The target was an acylphosphatase from an uncultured Roseobacter sp., with this sequence: MTCGAILTLTGQLSAESALPWIHHRGQLLNLAGWVRREDDQTIRMALAGPEPLIEAMEIACSLGPGDVLVDTITRARHTFDEKPDTFVML

The starting binder was a nanobody of 118 residues: EVQLVESGGGLVQPGGSLRLSCAASGYTFSIYANGWYRQAPGKGREFVAAISSSGTTLYADSVKGRFTISRDNSKNTVYLQMNSLRAEDTAVYYCAAVKLGPPNIKYWGQGTQVTVSS

Computed backbone of the complex, before any changes:
């Protein structure tokens, strides 16, 4: 079953490597949606895919990337108007 | 009084193998995910591997195919089998436990040293 979620990462996230690392993990998990940096303390993503893979993405974001400190992750249900088929970095 | 206690580190030659263990107590092991990260001297921490409570595994590109994460709910223990070790795998390895929110909760162990050297 495909689920939709918004993850909001909060912490010390200014490292240039953070967004590409997160984008790469989402692609490897075959998730769809988007990820973007909101500011130096916030990265947000919308994910479409099976619940176990969305959970795996959340875990990966909590443990890596190595050049940042992720203090909190919040998750909210998200409904896509059209089901995305790729994971884009905005 | 959550505790994550790593063991199994040591000195090993390149190409060798080690198995790290992480014994967990003080929380409901079955509902947490587990992971390993490592830190070499003077470097930032690096994600190594994770396993969700449902058994979904993730690996860093640098270790995929060589390392295997697993867990045993009956022993409240997570493992990292490290094969084909290389000098660049030298680091302190830390076990982590993650409960997805709300709230998100993370615990870390004290670390175990792995040294890969001739």
């Amino acid at each position: 079953m495909t689920c939709g979620a918004i993850l909001t990462l909060t912490g010390q996230l200014s490292a240039e490597s953070a967004l590409p690392w997160i984008h790469h993990r989402g692609q490897l998990l075959n998730l769809a949606g988007w990820v973007r940096r909101e500011d130096d303390q916030t990265i947000r993503m919308a994910l479409a895919g099976p619940e176990p893979l969305i959970e795996a993405m959340e875990i990966a974001c909590s443990l890596g990337p190595g050049d940042v400190l992720v203090d909190t992750i919040t998750r909210a249900r998200h409904t896509f108007d059209e089901k995305p088929d790729t994971f884009v970095m905005l | 009084e959550v505790q994550l206690v790593e063991s199994g580190g040591g000195l090993v030659q390149p190409g060798g193998s080690l198995r790290l263990s992480c014994a967990a107590s003080g929380y409901t092991f079955s509902i947490y995910a587990n992971g390993w990260y490592r830190q070499a001297p003077g470097k930032g921490r690096e994600f190594v591997a994770a396993i969700s409570s449902s058994g979904t595994t993730l690996y860093a590109d640098s270790v995929k195919g060589r390392f295997t994460i697993s867990r045993d709910n009956s022993k409240n223990t997570v493992y990292l089998q490290m094969n084909s070790l290389r000098a660049e795998d030298t680091a302190v390895y830390y076990c982590a436990a993650v409960k997805l929110g709300p709230p998100n909760i993370k615990y870390w162990g004290q670390g175990t040293q792995v040294t890969v050297s001739s």

The site centred on two helical stretches of the target, one carrying W21, H24, R25 and L29 and the other running from P52 to L63. The second offered acidic E55 and E58 beside hydrophobic A56, I59, A60 and L63, and led through a loop into a strand, V70 to R75. Every structure and every verdict on binding here came from prediction, not measurement. Residues are numbered sequentially along each chain, not by an antibody scheme.

The nanobody began with framework residues R45, F47 and D61 near target L63, W21 and H24. Its CDR1 touched target I59, CDR2 spanned the two helices, and CDR3 reached from the second helix to the strand. Each round made one or more replacements in the parent, meaning the best design up to that point.

In round 1, with A33→S and T56→R in place, the binder appeared in the prediction to underperform the parent badly. Binder A33 had rested against target I59, while T56 had only grazed target P52, L53 and A56. The variant could not be placed reliably on the target. A hydroxyl beside a hydrophobic side chain or a bulky charge at the rim could each have been responsible.

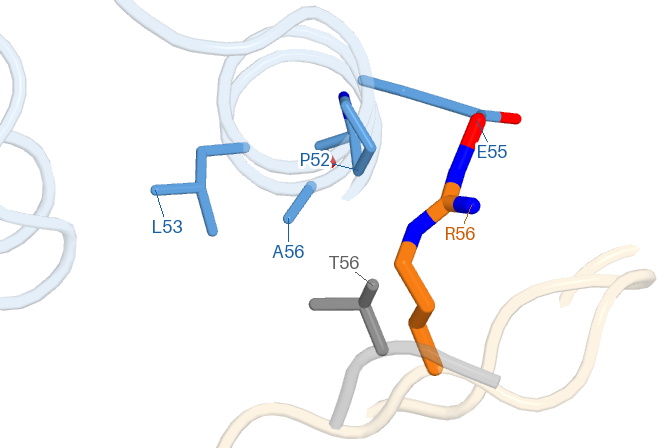
Binder T56→R is shown near target P52, L53, E55 and A56, with the old side chain gray, the new one orange and target residues blue. The close-ups each come from a single predicted structure, whose polar contacts are dashed; only those that persist from model to model count as bonds in the text.

What happened to predicted binding with N104→E, in round 2, was that it stayed about level, and the parent was kept. Binder N104 had lain against target I73 and hydrogen-bonded to its backbone, whereas the glutamate bonded to target S62. Binder W108 also took over from F47 against target L63. One polar contact seems to have roughly paid for another.

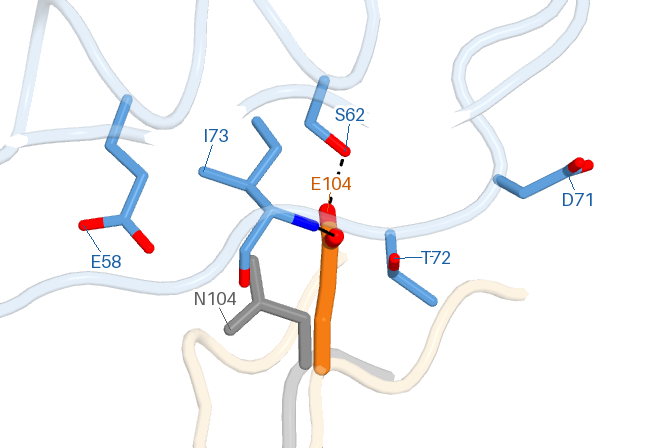
Binder N104→E is shown with target E58, S62, D71, T72 and I73.

The round 3 binder, with T56→V and L58→A, was expected to bind far less avidly than the parent. Binder L58 had nestled among target L29, A56 and A60, while T56 made only glancing contact. No dependable complex emerged. Alanine may have been too short to span the helices, although the valine's share could not be separated out.

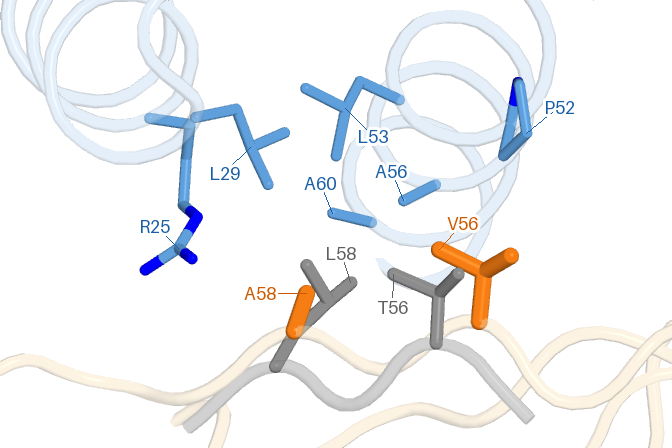
Binder L58→A and T56→V are shown with target R25, L29, P52, L53, A56 and A60.

With G35→L, S54→G and Y59→S in round 4, the binder was predicted to fall far short of the parent. Binder G35 had brushed target L63, S54 had brushed target E55, and the backbone of Y59 had hydrogen-bonded to target R25. The variant's position was uncertain. Leucine may have crowded a spot where glycine left room, but any of the three could have contributed.

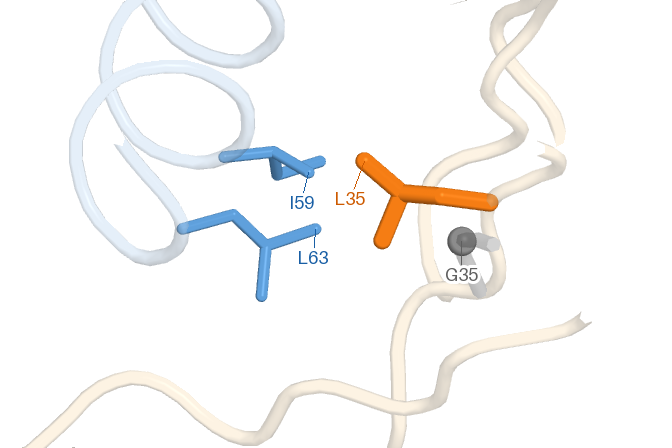
Binder G35→L is shown beside target I59 and L63.

In round 5, with P103→G, computed binding went down. Neither residue kept a steady contact with the target, and the variant even added packing of binder N104 on target T72 and binder W108 on target L63. The contacts therefore did not explain the loss. Proline restricts a backbone and glycine frees it, so CDR3 may have become too flexible.

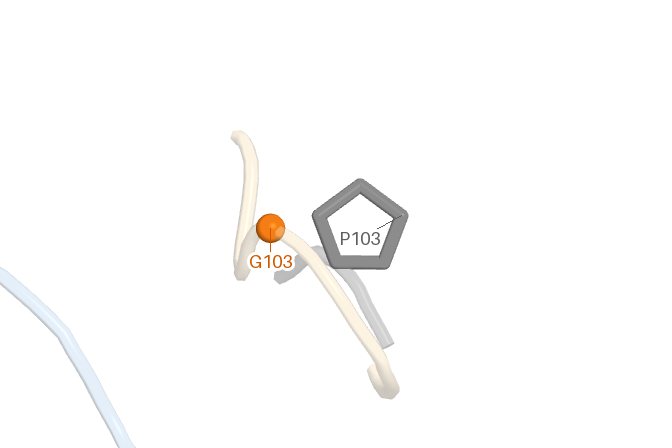
Binder P103→G is shown with no target residue near enough to draw.

Round 6 brought Y59→A and K106→H, and this binder was expected to hold the target much less avidly than the parent. Binder Y59 had bonded through its backbone to target R25, while K106 had leaned on target S62 and bonded to the backbones of S62 and V70. No trustworthy arrangement was found. Histidine may have lacked lysine's reach, and removing the tyrosine ring may have unsettled CDR2.

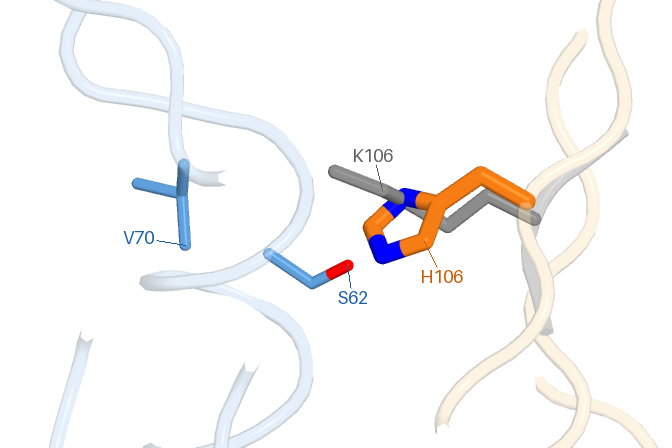
Binder K106→H is shown with target S62 and V70, the variant overlaid on the parent's pose.

With V98→N alone in round 7, the modelled binder appeared to underperform the parent by a wide margin. Binder V98 had sat against target L63, and the variant settled into no clear binding mode. Asparagine is similar in size but polar, which suggested that this spot needed a hydrophobic partner for the leucine.

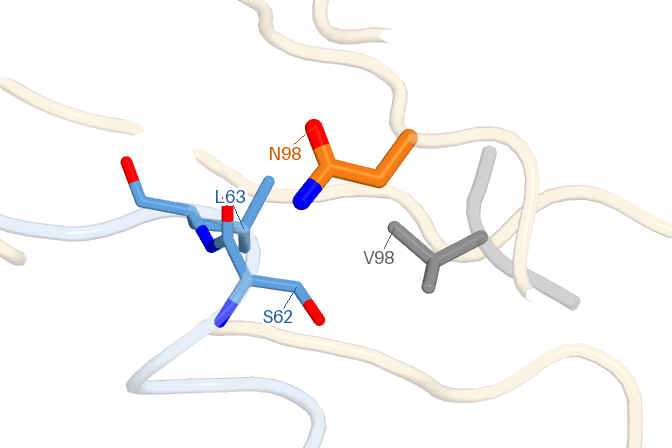
Binder V98→N is shown next to target S62 and L63.

What happened with L100→R and N104→I, in round 8, was that predicted binding dropped steeply. Binder L100 had lain across target E55, E58 and I59. The arginine formed a salt bridge with target E58 but also approached the like charge of target R75. The isoleucine touched target S62, T72 and I73 without the asparagine's hydrogen bond, and binder K106 lost its bond to target V70. Repulsion and lost bonds plausibly outweighed the gains.

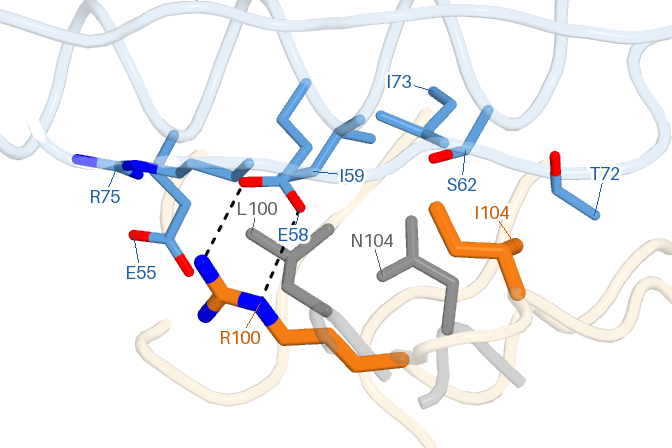
Binder N104→I and L100→R are shown with target E55, E58, I59, S62, T72, I73 and R75.

The binder with L100→H and N104→G, in round 9, was predicted to bind far less avidly than the parent. Its contacts could not be read with confidence. Glycine had no side chain to offer target I73, and histidine may have suited target I59 less well than leucine had, so CDR3 may have loosened at both points.

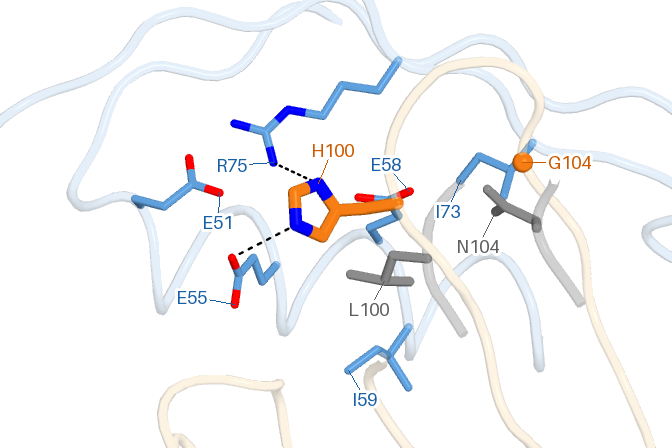
Binder L100→H and N104→G are shown with target E51, E55, E58, I59, I73 and R75.

With L58→M in place in round 10, the binder appeared in the prediction to outbind the parent. The leucine had touched target L29, A56 and A60, whereas the methionine lay against target A56 and I59. Its flexible, unbranched chain may have followed the helix surface more comfortably. This design became the parent.

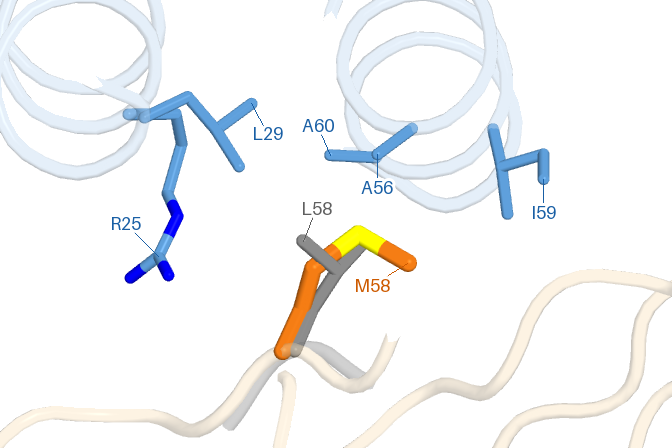
Binder L58→M is shown among target R25, L29, A56, I59 and A60.

In round 11, with Y59→E and K106→L, computed binding fell sharply. No reliable complex was obtained, but a leucine side chain could not have made the lysine's hydrogen bonds to the backbone of target S62 and V70. Glutamate might have seemed a natural partner for target R25, yet the bond from binder Y59 had come from its backbone, so a new side chain there need not have pointed at the arginine.

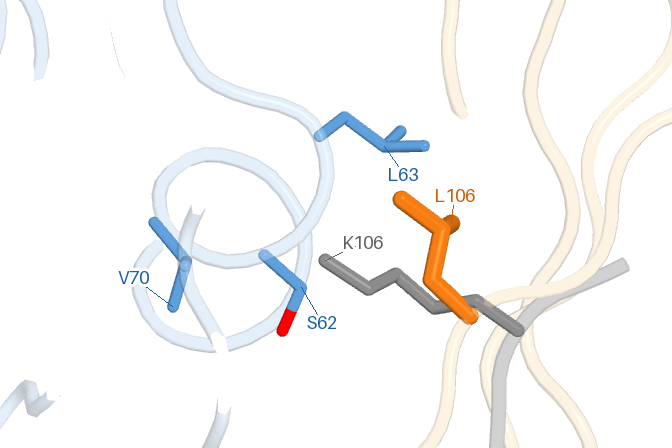
Binder K106→L is shown with target S62, L63 and V70.

The round 12 binder, with T56→W and K106→Y, was expected to bind much less avidly than the parent. Its placement remained unresolved. Tryptophan added bulk where threonine had skimmed target P52, L53 and A56, and tyrosine removed the amine that had bonded to the target backbone. Suspicion again fell on losing binder K106, though it had never been replaced alone.

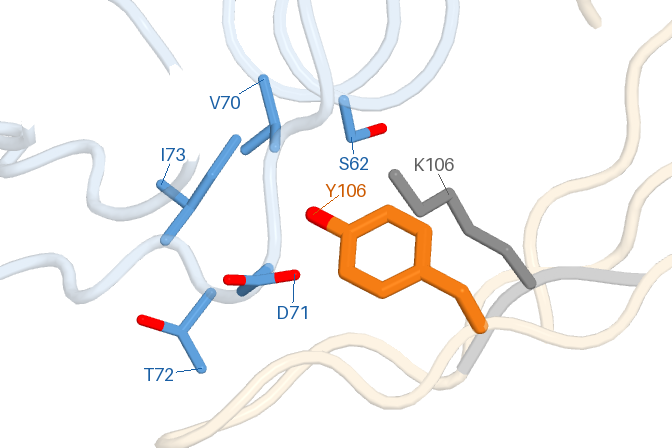
Binder K106→Y is shown with target S62 and V70 to I73.

With S54→D in round 13, the binder was predicted to lag far behind the parent. In this parent, binder S54 hydrogen-bonded to target E55. The variant gave no convincing structure of the complex, but the likely cause was that aspartate exchanged a hydrogen-bond donor for a negative charge facing another negative charge.

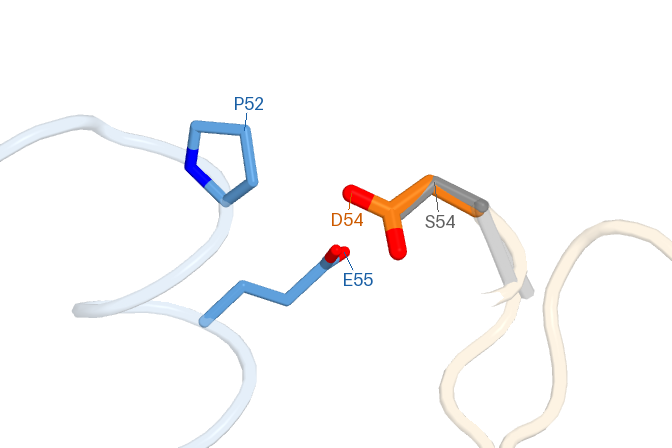
Binder S54→D is shown with target P52 and E55, the variant overlaid on the parent's pose.

What happened to predicted binding with M58→E and L100→T, in round 14, was that it went up. The binder's new E58 kept contact with target A56 and formed a salt bridge with target R25. Binder T100 covered target E55, E58 and I59 as leucine had. The target's own E58 gained hydrogen bonds from binder N104 and the backbone of G101, and binder R45 bonded to the backbone of target V68. Either the salt bridge or a closer approach allowed by the smaller threonine could have helped. Both replacements were carried forward.

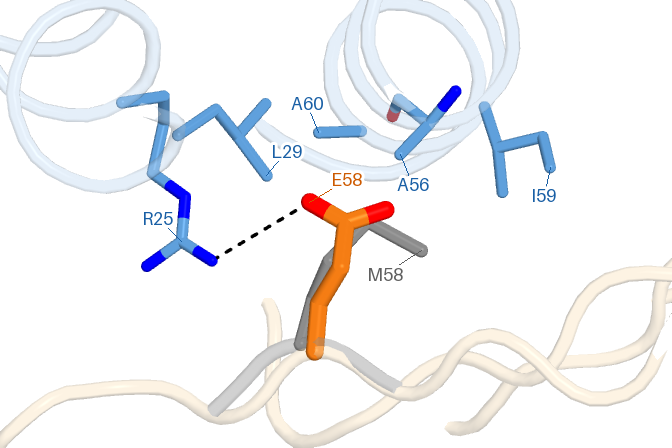
Binder M58→E is shown among target R25, L29, A56, I59 and A60.

The binder with N104→L, in round 15, was expected to bind far less avidly than the parent. Binder N104 had by now been hydrogen-bonding to target E58 and S62 while resting on I73, and the variant could not be positioned with any certainty. Leucine has a similar shape but no polar groups. Together with the earlier tolerance of glutamate, this suggested that hydrogen bonding mattered here.

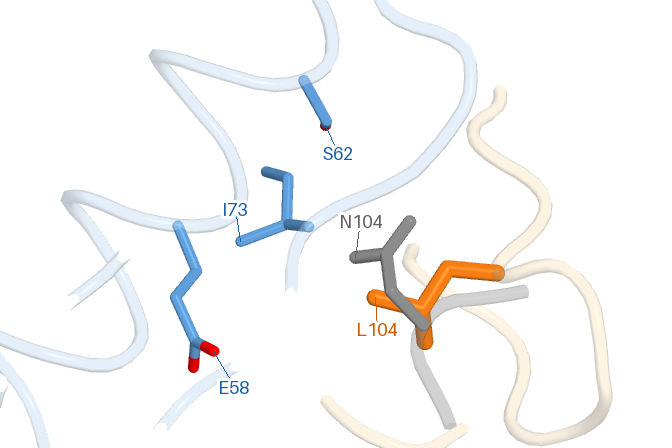
Binder N104→L is shown with target E58, S62 and I73.

With S53→L, V98→I and P103→L in place in round 16, the modelled binder appeared to outbind the parent. Binder L53 only grazed target E55, as serine had, and I98 kept the valine's contacts with target S62 and L63. Binder L103 lightly brushed target T72 to T74, where proline had made no lasting contact. New backbone-to-backbone hydrogen bonds joined binder P102 to target R75 and binder N104 to target I73, although binder R45 lost its bond to target V68. Better pairing of CDR3 with the strand may explain the gain, but no single replacement could be credited. All three passed into the new parent.

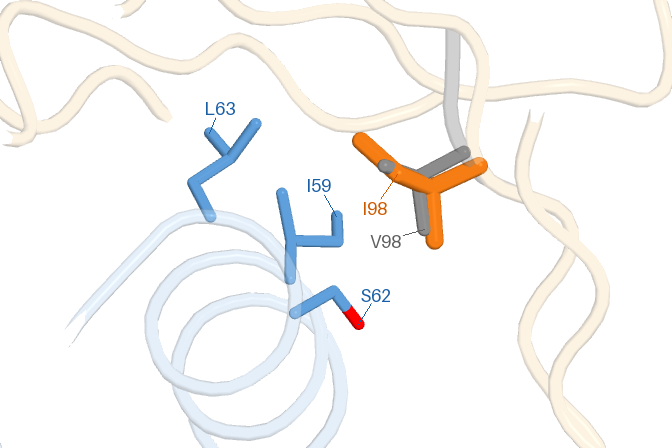
Binder V98→I is shown with target I59, S62 and L63.

In round 17, with L103→F and N104→L, computed binding declined. Binder F103 found no steady partner, and L104 lay against target S62, V70, D71 and T72 without the asparagine's hydrogen bonds. CDR2 gained contacts with target E55, but binder F47, I98 and T100 lost packing on target R25, S62 and I59, respectively. The new contacts apparently could not replace the polar network.

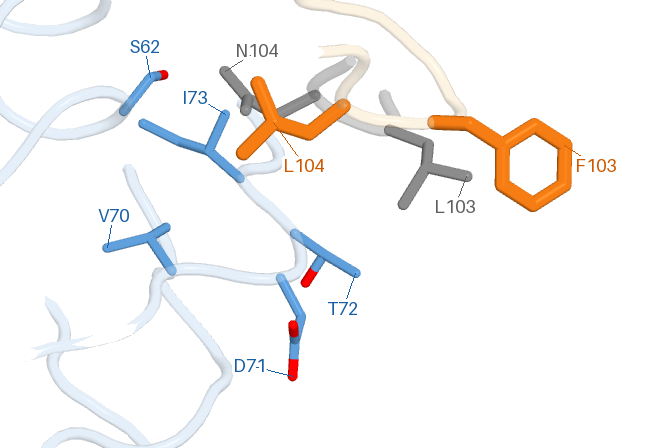
Binder N104→L and L103→F are shown with target S62 and V70 to I73, the parent overlaid on the variant's pose.

The round 18 binder, with E58→L and T100→R, was predicted to bind much less avidly than the parent. Binder L58 touched target L29, A56 and A60 but gave up the salt bridge to R25. Binder R100 again paired with target E58 at the price of nearing target R75, and it lacked the threonine's contact with target I59. Binder Y37 gained contacts around target L63, while R45 lost its bond there. Both changes in charge probably hurt, though neither was isolated.

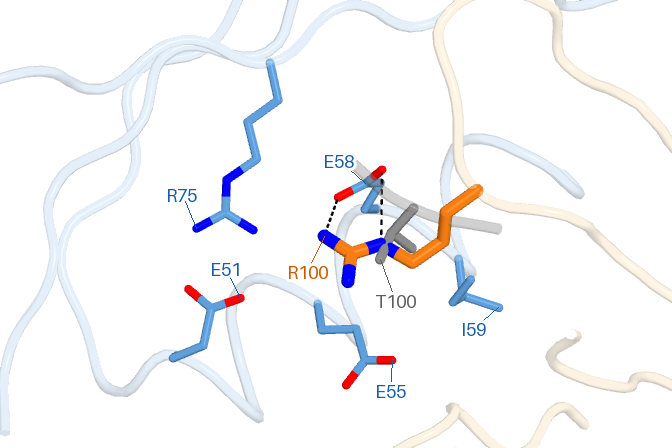
Binder T100→R is shown with target E51, E55, E58, I59 and R75.

The best design overall came from round 16 and was predicted to bind far better than the start. It carried S53→L, L58→E, V98→I, L100→T and P103→L: EVQLVESGGGLVQPGGSLRLSCAASGYTFSIYANGWYRQAPGKGREFVAAISLSGTTEYADSVKGRFTISRDNSKNTVYLQMNSLRAEDTAVYYCAAIKTGPLNIKYWGQGTQVTVSS

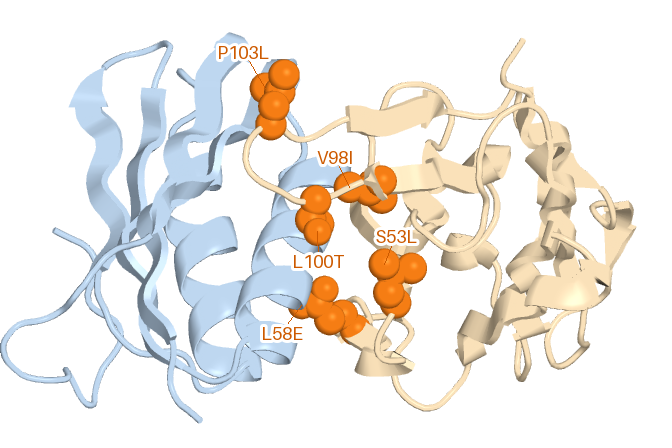
The whole final complex is shown with the target pale blue, the binder pale orange and the side chains that differ from the start as orange spheres.

Against this target, the predictions favored a hydrophobic centre flanked by well-matched polar contacts. At the centre, binder A33 met target I59, while F47, W108 and a valine or isoleucine at 98 covered target L63. On one flank, binder position 58 did best with a side chain long enough to lie on target A56, finally a glutamate that also reached target R25. On the other, the favored CDR3 had a compact, uncharged threonine at 100, a hydrogen-bonding residue at 104, lysine at 106 and a backbone paired with target I73 and R75. Binder R45, Y59 and D61 supplied further hydrogen bonds.

Single replacements in the binder argued against an acid at 54, a polar residue at 98, glycine at 103 and a purely hydrophobic side chain at 104. Less directly, since the evidence came from combined replacements, the predictions also disfavored arginine at 100 near target R75, alanine at 58, and giving up binder Y59 or K106.